The target here is Cas2, a CRISPR-associated endoribonuclease from a Thermoprotei archaeon, and the binder is a nanobody. The chemical problem is charge. The target face in question is crowded with arginine and lysine, among them Lys17, Lys23, Arg24, Arg29, Arg32, Arg75 and Arg83. Between these positive groups lie a few greasy or aromatic spots, such as Phe16, Ile30 and Tyr81, and a few acids, such as Asp12 and Glu82. A binder has to answer the positive charge without adding to it carelessly, and still find nonpolar surface to rest on.

Target sequence: MRVVVVYDISNDNKRFKLASELKRLGLSRIQRSAFTGMLDSSRLRDLYRICERYASDSRDIIHTFVLCGYDWSRRRAFGTYERRVVENVVLV

Starting nanobody sequence: QVQLQESGGGLVQAGGSLRLSCAASGTIFSYNDFGWYRQAPGKEREFVAAIEYNGITAYADSVKGRFTISRDNAKNTVYLQMNSLKPEDTAVYYCAVEVPDSSRFVYTDYWGQGTQVTVSS

Structure prediction before any mutation:
């Protein structure tokens, strides 16, 4: 199942820790506070438990979306993955 | 090709200090976010510390106030200064870097091989 996870977590340490948990499940970051990946039923249940734990503060919110292959295939991305990646010669 | 090499691990007594280094080569260093992770035997790998390209840092609660992450862009190296070490800090420590992959529209993580830290009581 294709999932997309988006969140608004104000505490920097908690936000980084959530990101590391999502990566451990096999999700990949697509932008700040957004992750995607393919999860089976077991890992999807784990995702929900993680989200429930990390959204316990009244200021924090997490959304998950489960997409079919067709909906995912219609994704469009605009902009660049720019973090000054092109300013240094290490990509040569 | 991104390559990461950790060093600086070893055996230390509780209350002691170690400084881990992560030498990066390949892709851009100055604009990449780096992290330190650790894995104790029989446990899952856990987040320790992160440093963004803009200098923002974050720490796991278990190490906050004792560990400091830093970077030296001139040396392409990220450091983890570990003070007031405890036996529960014993683990293999991994450095990781998050690199954009525009062809896949995701960020990809690259990992070092790890360095052992053992804290005896």
């Amino acid at each position: 199942m294709r999932v997309v996870v988006v969140y608004d977590i104000s505490n920097d340490n908690k936000r980084f820790k959530l990101a590391s948990e999502l990566k451990r499940l096999g999700l990949s970051r697509i932008q700040r506070s957004a992750f995607t990946g393919m999860l089976d039923s077991s890992r999807l249940r784990d995702l929900y438990r993680i989200c429930e734990r990390y959204a316990s503060d009244s200021r924090d919110i997490i959304h998950t979306f489960v997409l079919c292959g067709y909906d995912w295939s219609r994704r469009r991305a605009f902009g660049t993955y720019e973090r000054r990646v092109v300013e240094n010669v290490v990509l040569v | 090709q991104v390559q990461l090499q950790e060093s600086g691990g070893g055996l230390v007594q509780a209350g002691g200090s170690l400084r881990l280094s992560c030498a990066a080569s390949g892709t851009i260093f100055s604009y990449n976010d780096f992290g330190w992770y650790r894995q104790a035997p029989g446990k899952e790998r856990e987040f320790v510390a992160a440093i963004e390209y803009n200098g923002i840092t974050a720490y796991a609660d278990s190490v906050k106030g004792r560990f400091t992450i830093s970077r030296d862009n001139a040396k392409n190296t990220v450091y983890l200064q570990m003070n007031s070490l405890k036996p529960e800090d014993t683990a293999v420590y991994y450095c990781a870097v998050e690199v954009p992959d525009s062809s896949r529209f995701v960020y990809t993580d690259y990992w070092g091989q790890g360095t052992q830290v053992t804290v005896s009581s």

Residues are numbered by simple count along each chain, not by an antibody numbering scheme. The nanobody reaches the target mainly through its three variable loops, CDR1, CDR2 and CDR3, with some help from its framework. Structures and binding effects alike are computed, not measured, and may be wrong. Each design below changes the parent sequence, meaning the best design so far; a mutation is carried forward only when the design is predicted to beat that parent.

Problem: Glu98 sits in CDR3 of the nanobody, where it forms salt bridges with the target's Lys23 and Arg29 and lies against Arg29. Could glycine in place of Glu98 cost the binder some of its predicted grip on the target?

Solution: Yes, the predicted grip loosens, and by a large margin. The parent sequence stays as it was. The model finds no reliable placement for the variant, so there are no new contacts to read. Glycine has no side chain and no charge, so the likely loss is the acid that answers two positive target residues.

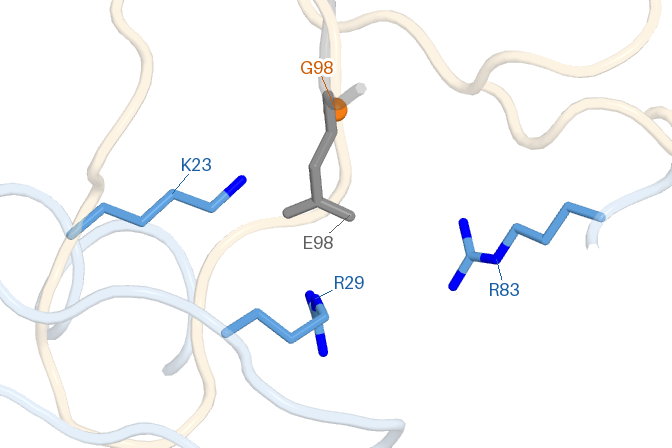
Glycine in place of the binder's Glu98, laid onto the earlier design's pose, with the old side chain in gray, the new residue in orange and the target's Lys23, Arg29 and Arg83 in blue. Each close-up shows one of several predicted models, with close polar atoms joined by dashes; the text follows the consensus of the predictions, so the two can differ.

Problem: Two mutations come together. Phenylalanine replaces Ile28 in CDR1, which touches the target's Leu91, and lysine replaces Ala58 in CDR2, which rests on Asn13 and Phe16. Identify the impact of the pair on the predicted binding strength of this binder.

Solution: Predicted binding strength decreases, and the parent sequence is kept. Again the model settles on no trustworthy pose, so the new contacts are unknown. A long, charged lysine may fit poorly where a small alanine sat, but the two mutations are not separated, and neither can be blamed alone.

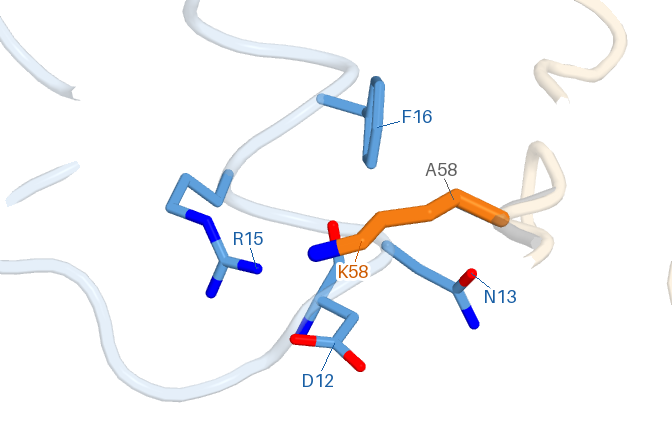
Lysine in place of the binder's Ala58, laid onto the earlier design's pose, near the target's Asp12, Asn13, Arg15 and Phe16.

Problem: Tryptophan goes in at two places: in place of Ala50 in CDR2, which sits against the target's Phe16, and in place of Glu98 in CDR3, with its salt bridges to Lys23 and Arg29. Where does this variant land relative to the parent sequence in predicted binding?

Solution: Far below it, by prediction, so neither tryptophan is carried forward. No dependable pose comes out of the model. Tryptophan can offer aromatic surface to a positive residue, but it has no negative charge, and losing that charge at position 98 probably matters. The share due to the bulk at position 50 remains open.

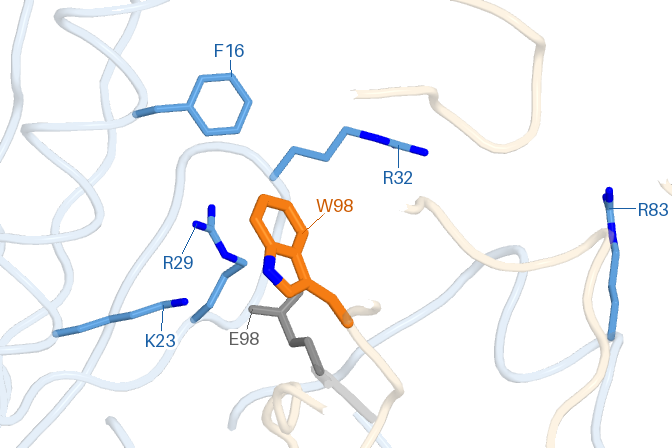
Tryptophan in place of the binder's Glu98, with the target's Phe16, Lys23, Arg29, Arg32 and Arg83.

Problem: Leucine replaces Tyr31 in CDR1, and glycine replaces Phe105 in CDR3. Tyr31 lies against the target's Arg83, Arg84 and Glu87 and hydrogen-bonds to Glu87. Phe105 covers Arg75 and Ala77, while its backbone hydrogen-bonds to Tyr81. Is this variant worse at predicted binding than the parent sequence?

Solution: No, the two are predicted to be comparable, and the parent sequence stays. Leu31 keeps only the contact with Arg84, and Gly105 keeps the backbone hydrogen bond to Tyr81. That bond does not depend on a side chain, which may be part of why so much lost side-chain surface carries no visible cost.

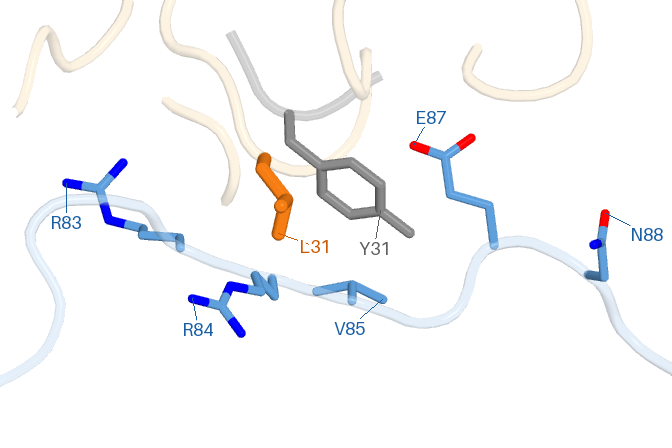
Leucine in place of the binder's Tyr31, with the target's Arg83, Arg84, Val85, Glu87 and Asn88.

Problem: Asp101, in CDR3, only grazes the target's Tyr81. Could glutamate in place of Asp101 cost the binder some of its predicted grip on the target?

Solution: No, the predicted grip stays about as before, and the mutation is not kept. Glu101 grazes Tyr81 just as lightly. Elsewhere, the binder's Asp33 loses its salt bridge with Arg83 and Val106 loses its contact with Ser28. The mutation keeps the same charge and adds little length at a spot with little contact, which probably explains the small effect.

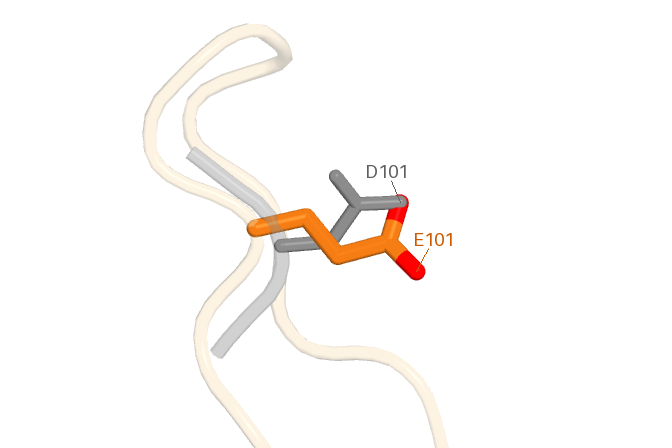
Glutamate in place of the binder's Asp101, with no target residue close enough to be drawn.

Problem: Tyr107 in CDR3 lies against the target's Arg29, Ile30 and Tyr81, and its backbone pairs with the backbone of Arg29 through a hydrogen bond. Identify the impact of lysine in place of Tyr107 on the predicted binding strength of this binder.

Solution: Predicted binding strength decreases, and tyrosine stays in the parent sequence. The model offers no pose firm enough to show what Lys107 touches. The likely reason is that lysine gives up an aromatic ring and brings a positive charge close to Arg29.

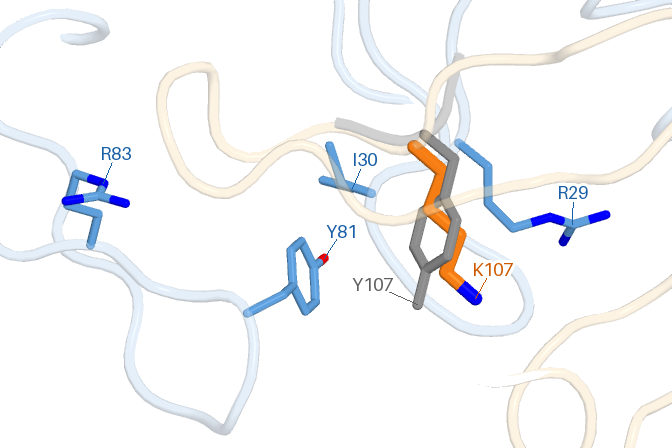
Lysine in place of the binder's Tyr107, with the target's Arg29, Ile30, Tyr81 and Arg83.

Problem: Asn32, in CDR1, has no lasting contact with the target. Where does the variant with glutamate in place of Asn32 land relative to the parent sequence in predicted binding?

Solution: About on par, by prediction, so the parent sequence is unchanged. Glu32 finds no lasting contact either. Around it, Tyr31 lets go of Glu87, Asp33 loses its salt bridge with Arg83, and Tyr53 no longer rests on Arg83. The contacts do not explain why these losses leave the prediction level.

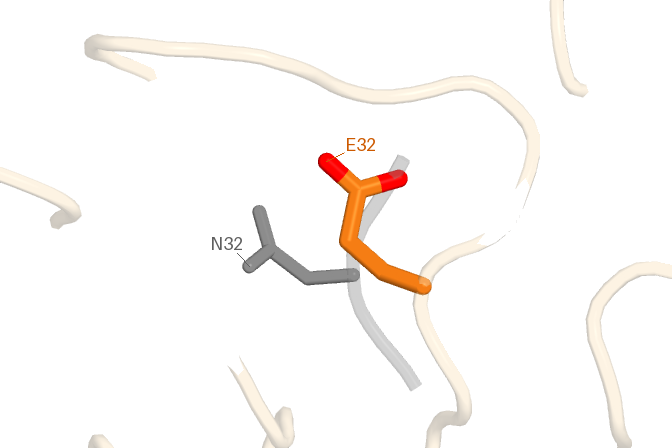
Glutamate in place of the binder's Asn32, with no target residue close enough to be drawn.

Problem: Valine replaces Glu98, the CDR3 residue with salt bridges to the target's Lys23 and Arg29, and threonine replaces Val106, which sits on Ser28. Is this variant worse at predicted binding than the parent sequence?

Solution: Yes, much worse by prediction, and both mutations are dropped. The model gives no clear pose for the variant. Valine is nonpolar and cannot answer lysine or arginine with charge, so the loss at position 98 is a likely cause. What threonine contributes cannot be told from this pair.

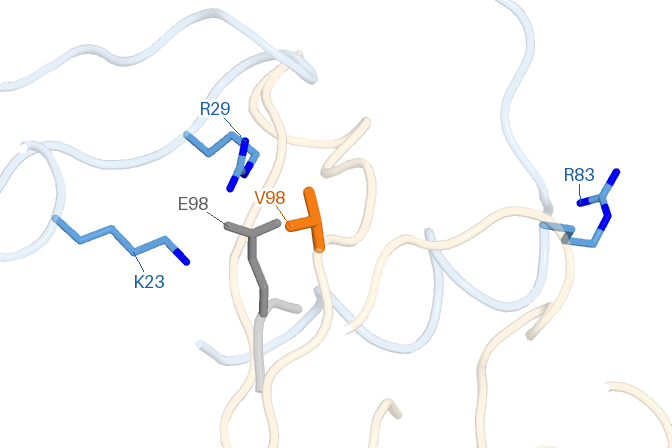
Valine in place of the binder's Glu98, with the target's Lys23, Arg29 and Arg83.

Problem: Phe105, in CDR3, covers the target's Arg75 and Ala77 and makes a backbone hydrogen bond to Tyr81. Could aspartate in place of Phe105 cost the binder some of its predicted grip on the target?

Solution: No, the predicted grip holds about level, and the parent sequence keeps phenylalanine. Asp105 forms a salt bridge with Arg75, while the old contacts at this position go. In CDR1 and CDR2, Tyr31 loses Glu87, and Asp33 and Tyr53 both lose Arg83. A new charge pair may roughly repay the lost aromatic surface.

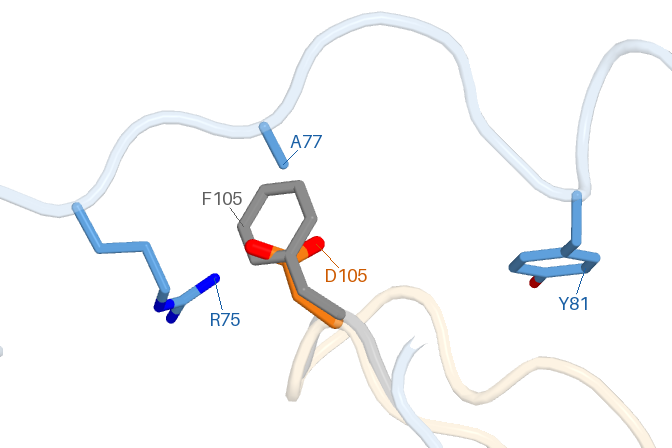
Aspartate in place of the binder's Phe105, with the target's Arg75, Ala77 and Tyr81.

Problem: Gly26, at the start of CDR1, has no lasting contact with the target. Identify the impact of aspartate in place of Gly26 on the predicted binding strength of this binder.

Solution: Predicted binding strength is essentially unaffected, and the mutation is not carried forward. Asp26 makes no lasting contact either, though Tyr31 loses its touch on Glu87. A charge that does not meet the target probably has little to offer, even to a face this positive.

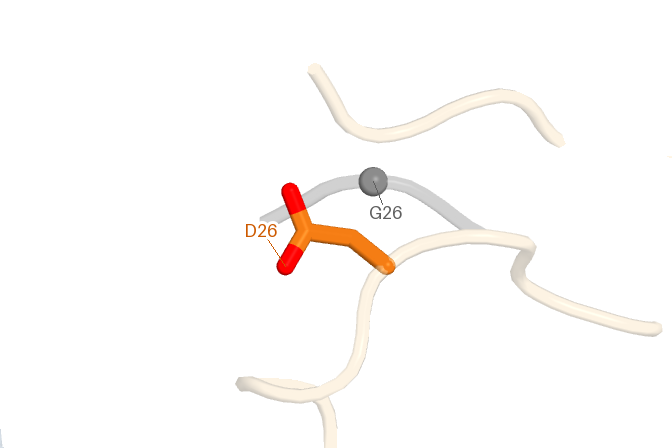
Aspartate in place of the binder's Gly26, with the old binder laid onto the new pose and no target residue close enough to be drawn.

Problem: Phenylalanine replaces Tyr59 in CDR2, whose backbone hydrogen-bonds to the target's Asn13, and glycine replaces Phe105 in CDR3, which covers Arg75 and Ala77 and has a backbone hydrogen bond to Tyr81. Where does this variant land relative to the parent sequence in predicted binding?

Solution: Roughly level with it, by prediction, so the parent sequence stands. Phe59 keeps the backbone hydrogen bond to Asn13. Gly105 only brushes Ile30, Arg75 and Tyr81, and Asp33 loses its salt bridge with Arg83. Removing the tyrosine's hydroxyl spares the bond at position 59 because the backbone makes it, which may help explain the small effect.

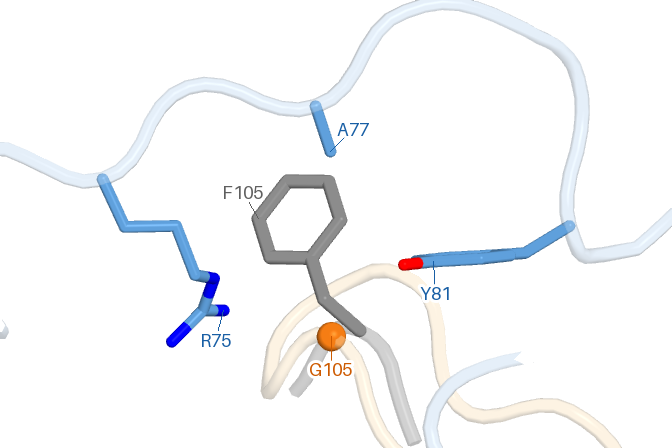
Glycine in place of the binder's Phe105, with the target's Arg75, Ala77 and Tyr81.

Problem: Methionine replaces Thr57 in CDR2, which just brushes the target's Asn13, and isoleucine replaces Phe105 in CDR3, with its contacts to Arg75 and Ala77 and its backbone bond to Tyr81. Is this variant worse at predicted binding than the parent sequence?

Solution: No, they are predicted to be comparable, and neither mutation is kept. Met57 brushes Asp12 instead, and Ile105 rests on Ala77 alone. Tyr31 loses Glu87, while Asp33 and Tyr53 lose Arg83. Isoleucine is still nonpolar, so it may keep enough of the phenylalanine's role beside Ala77.

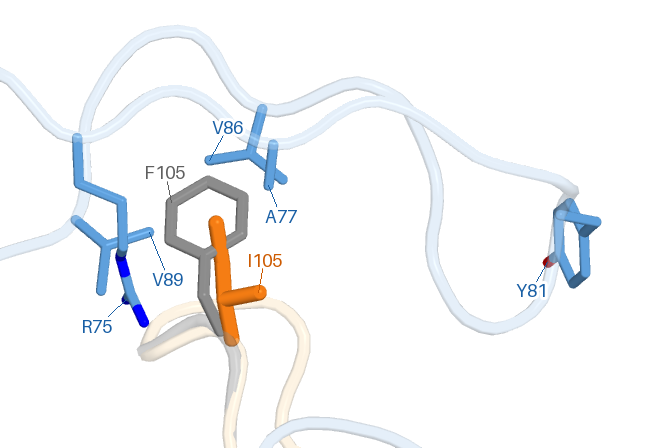
Isoleucine in place of the binder's Phe105, with the target's Arg75, Ala77, Tyr81, Val86 and Val89.

Problem: Tyr53, in CDR2, lies against the target's Arg83. Could aspartate in place of Tyr53 cost the binder some of its predicted grip on the target?

Solution: No, the predicted grip stays much as before, and the parent sequence is retained. The pose shifts, and Asp53 only brushes the target's Arg32. Tyr31 loses Glu87 and Asp33 loses its salt bridge with Arg83. An acid near arginines sounds promising, but without a steady partner its charge probably counts for little.

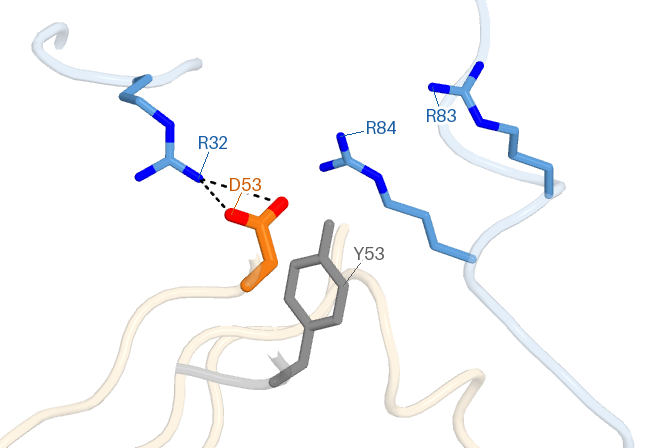
Aspartate in place of the binder's Tyr53, with the target's Arg32, Arg83 and Arg84.

Problem: Asn32, in CDR1, still has no lasting contact with the target. Identify the impact of arginine in place of Asn32 on the predicted binding strength of this binder.

Solution: Predicted binding strength increases, and Arg32 becomes part of the parent sequence. It forms a salt bridge with the target's Glu82. The binder's Lys64 now rests on Asn13, and the backbone of Arg104 hydrogen-bonds to Arg75, while Tyr31 loses Glu87 and Asp33 loses Arg83. The likely reason is opposite charge: arginine meets one of the few acids on a mostly positive face.

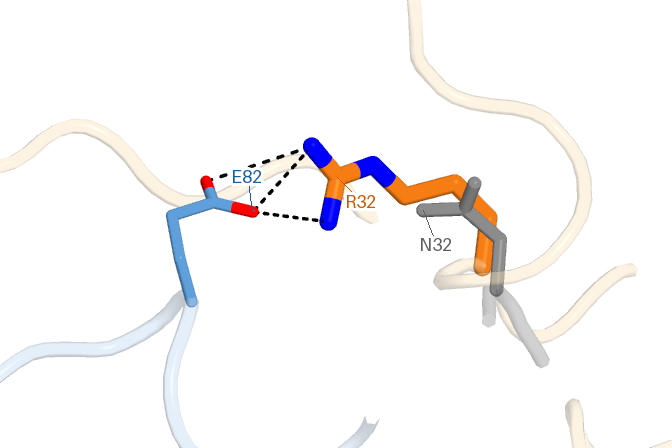
Arginine in place of the binder's Asn32, with the target's Glu82.

Problem: Starting now from the parent sequence with Arg32, glycine replaces Ala58 in CDR2, which touches the target's Asn13 and Phe16, and tryptophan replaces Pro100 in CDR3, which sits on Tyr81. Where does this variant land relative to the parent sequence in predicted binding?

Solution: Above it, by prediction, and both mutations are carried forward. Trp100 lies against Ile30 and Glu82, while Gly58 only brushes Asn13 and Phe16. The contact of Lys64 with Asn13 is lost, as are the backbone hydrogen bonds of Arg104 to Arg75 and Phe105 to Tyr81. Tryptophan's large aromatic surface beside Ile30 is a plausible source of the gain, though the pair is never split.

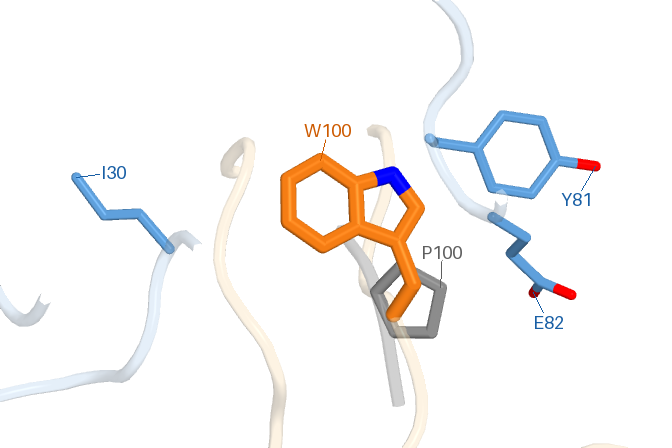
Tryptophan in place of the binder's Pro100, with the target's Ile30, Tyr81 and Glu82.

Problem: Tryptophan replaces Asp33 in CDR1, which has no lasting contact in the current parent sequence, and tyrosine replaces Glu98 in CDR3, which still contacts and pairs by charge with the target's Lys23 and Arg29. Is this variant worse at predicted binding than the parent sequence?

Solution: Yes, far worse by prediction, and the parent sequence is unchanged. The pose shifts. Trp33 lies against the target's Phe16 and Arg32, and Tyr98 touches and hydrogen-bonds to Lys23. The binder's Arg32 moves onto Tyr81, and its Asp61 forms a salt bridge with Lys17. Tyrosine is polar but not negative, so it probably cannot stand in for Glu98; the effect of Trp33 is not isolated.

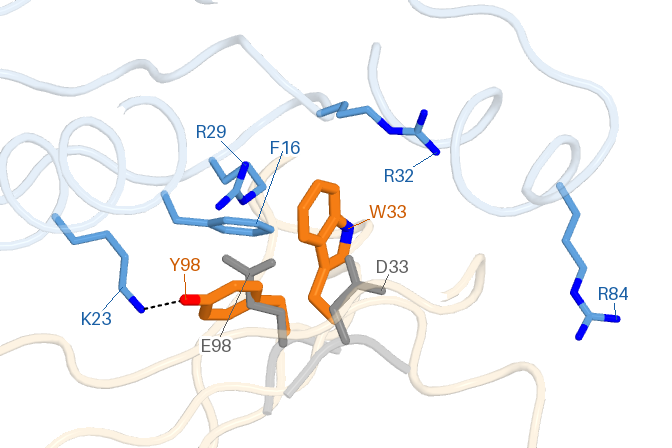
Tyrosine in place of Glu98 and tryptophan in place of Asp33 in the binder, with the target's Phe16, Lys23, Arg29, Arg32 and Arg84.

Problem: Lysine replaces the binder's Arg32 in CDR1, which holds a salt bridge with the target's Glu82, and leucine replaces Ile56 in CDR2, which rests on Phe16. Could this pair cost the binder some of its predicted grip on the target?

Solution: No, the predicted grip is about the same, and the parent sequence keeps arginine and isoleucine. Lys32 loses the salt bridge and only brushes Val86, while Leu56 touches Asp12 as well as Phe16. Lysine keeps the positive charge and leucine the nonpolar character, which may be why little changes overall.

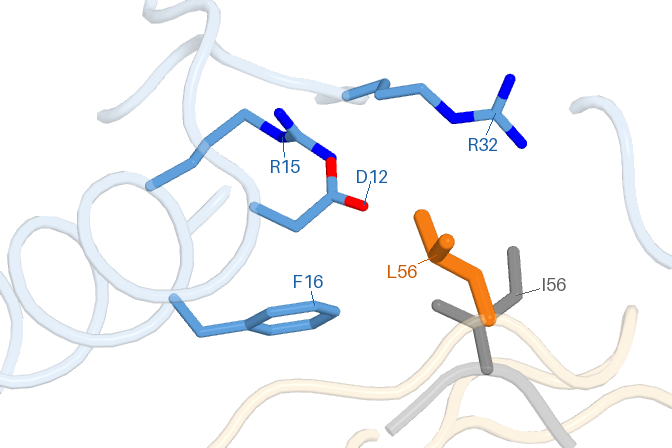
Leucine in place of the binder's Ile56, with the target's Asp12, Arg15, Phe16 and Arg32.

Problem: Two CDR3 residues change. Asparagine replaces Tyr107, which lies against the target's Arg29 and Ile30 and pairs backbone to backbone with Arg29. Tyrosine replaces Asp109, which touches Lys23 and forms a salt bridge with it. Identify the impact of the pair on the predicted binding strength of this binder.

Solution: Predicted binding strength decreases sharply, and neither mutation is kept. Asn107 keeps the backbone bond and touches Arg29 and Tyr81, but not Ile30. Tyr109 still touches Lys23 without the salt bridge. Trp100 gains a hydrogen bond to Thr80, and Glu98 no longer rests on Arg29. The lost negative charge and the lost aromatic ring are both likely contributors, in unknown shares.

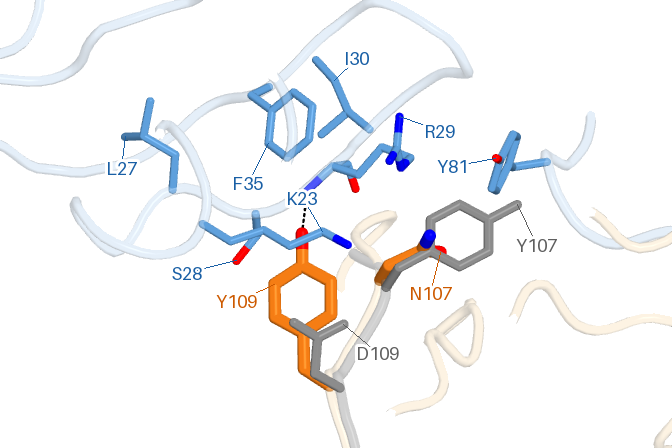
Asparagine in place of Tyr107 and tyrosine in place of Asp109 in the binder, with the target's Lys23, Leu27, Ser28, Arg29, Ile30, Phe35 and Tyr81.

Problem: Arginine replaces Tyr31 in CDR1, which now rests on the target's Val85, and glycine replaces Phe105 in CDR3, which now only brushes Ile30. Where does this variant land relative to the parent sequence in predicted binding?

Solution: Above it, by prediction, and both mutations join the parent sequence. Arg31 merely brushes Tyr81, and the backbone of Gly105 hydrogen-bonds to Arg75. Little side-chain contact is given up at position 105, which may make glycine easy to accept there. The contacts do not show clearly where the gain comes from, and the two mutations are not separated.

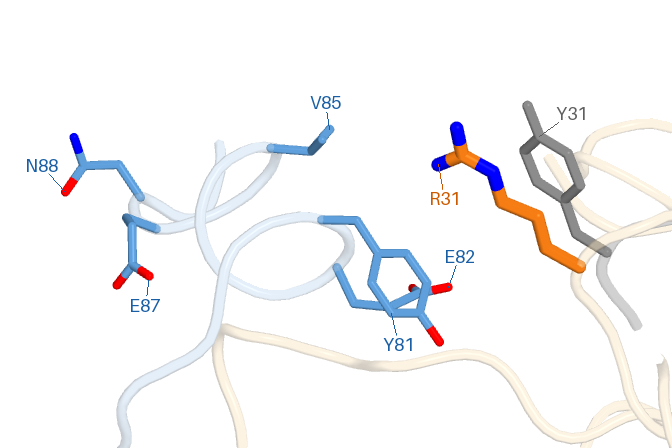
Arginine in place of the binder's Tyr31, with the target's Tyr81, Glu82, Val85, Glu87 and Asn88.

This variant is the best design overall, predicted to bind far better than the starting nanobody, with moderate confidence in its modelled interface. It carries Arg31, Arg32, Gly58, Trp100 and Gly105.

Final nanobody sequence: QVQLQESGGGLVQAGGSLRLSCAASGTIFSRRDFGWYRQAPGKEREFVAAIEYNGITGYADSVKGRFTISRDNAKNTVYLQMNSLKPEDTAVYYCAVEVWDSSRGVYTDYWGQGTQVTVSS

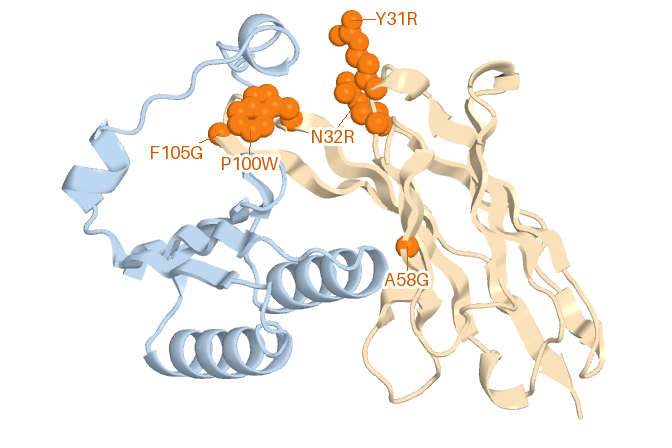
The whole final complex, with the target in pale blue, the binder in pale orange and the side chains that differ from the start as orange spheres.

What, then, does this target want from a binder? Above all, the predictions favor acid where the target shows lysine and arginine. Glu98 is the clearest case: glycine alone there is predicted to be far worse, and valine, tryptophan and tyrosine, each tried alongside another mutation, fare just as badly. Asp109 appears to do similar work on Lys23, but its only replacement comes together with a change at Tyr107, so that lesson is less certain. In the framework, Glu44 pairs with Arg24 in the final model, though it is never tested.

Position 107 favors an aromatic residue beside Arg29 and Ile30. Lysine alone is predicted to weaken binding there, and asparagine does no better in its pair, even with the backbone bond intact. Position 100 appears to welcome tryptophan against Ile30 and Glu82, and position 58 seems to suit something small, but those two gains arrive together. Around Phe16, the final model places Phe47, Ala50, Glu52 and Ile56; keeping position 50 small and position 56 nonpolar is a reasonable reading, not a proven rule.

Positive charge has its place too, close to the target's few acids. Arginine at position 32 is predicted to help on its own, beside Glu82, while glutamate there brings no gain. Lysine, tried with a second mutation, holds level. Arginine at position 31 is favored only in company with Gly105. Position 105 itself is forgiving: glycine, aspartate and isoleucine all appear in designs that hold level.

What the predictions advise against is trading Glu98 for anything uncharged, putting lysine at position 107, or expecting a charge to help where it meets no partner, as at position 26.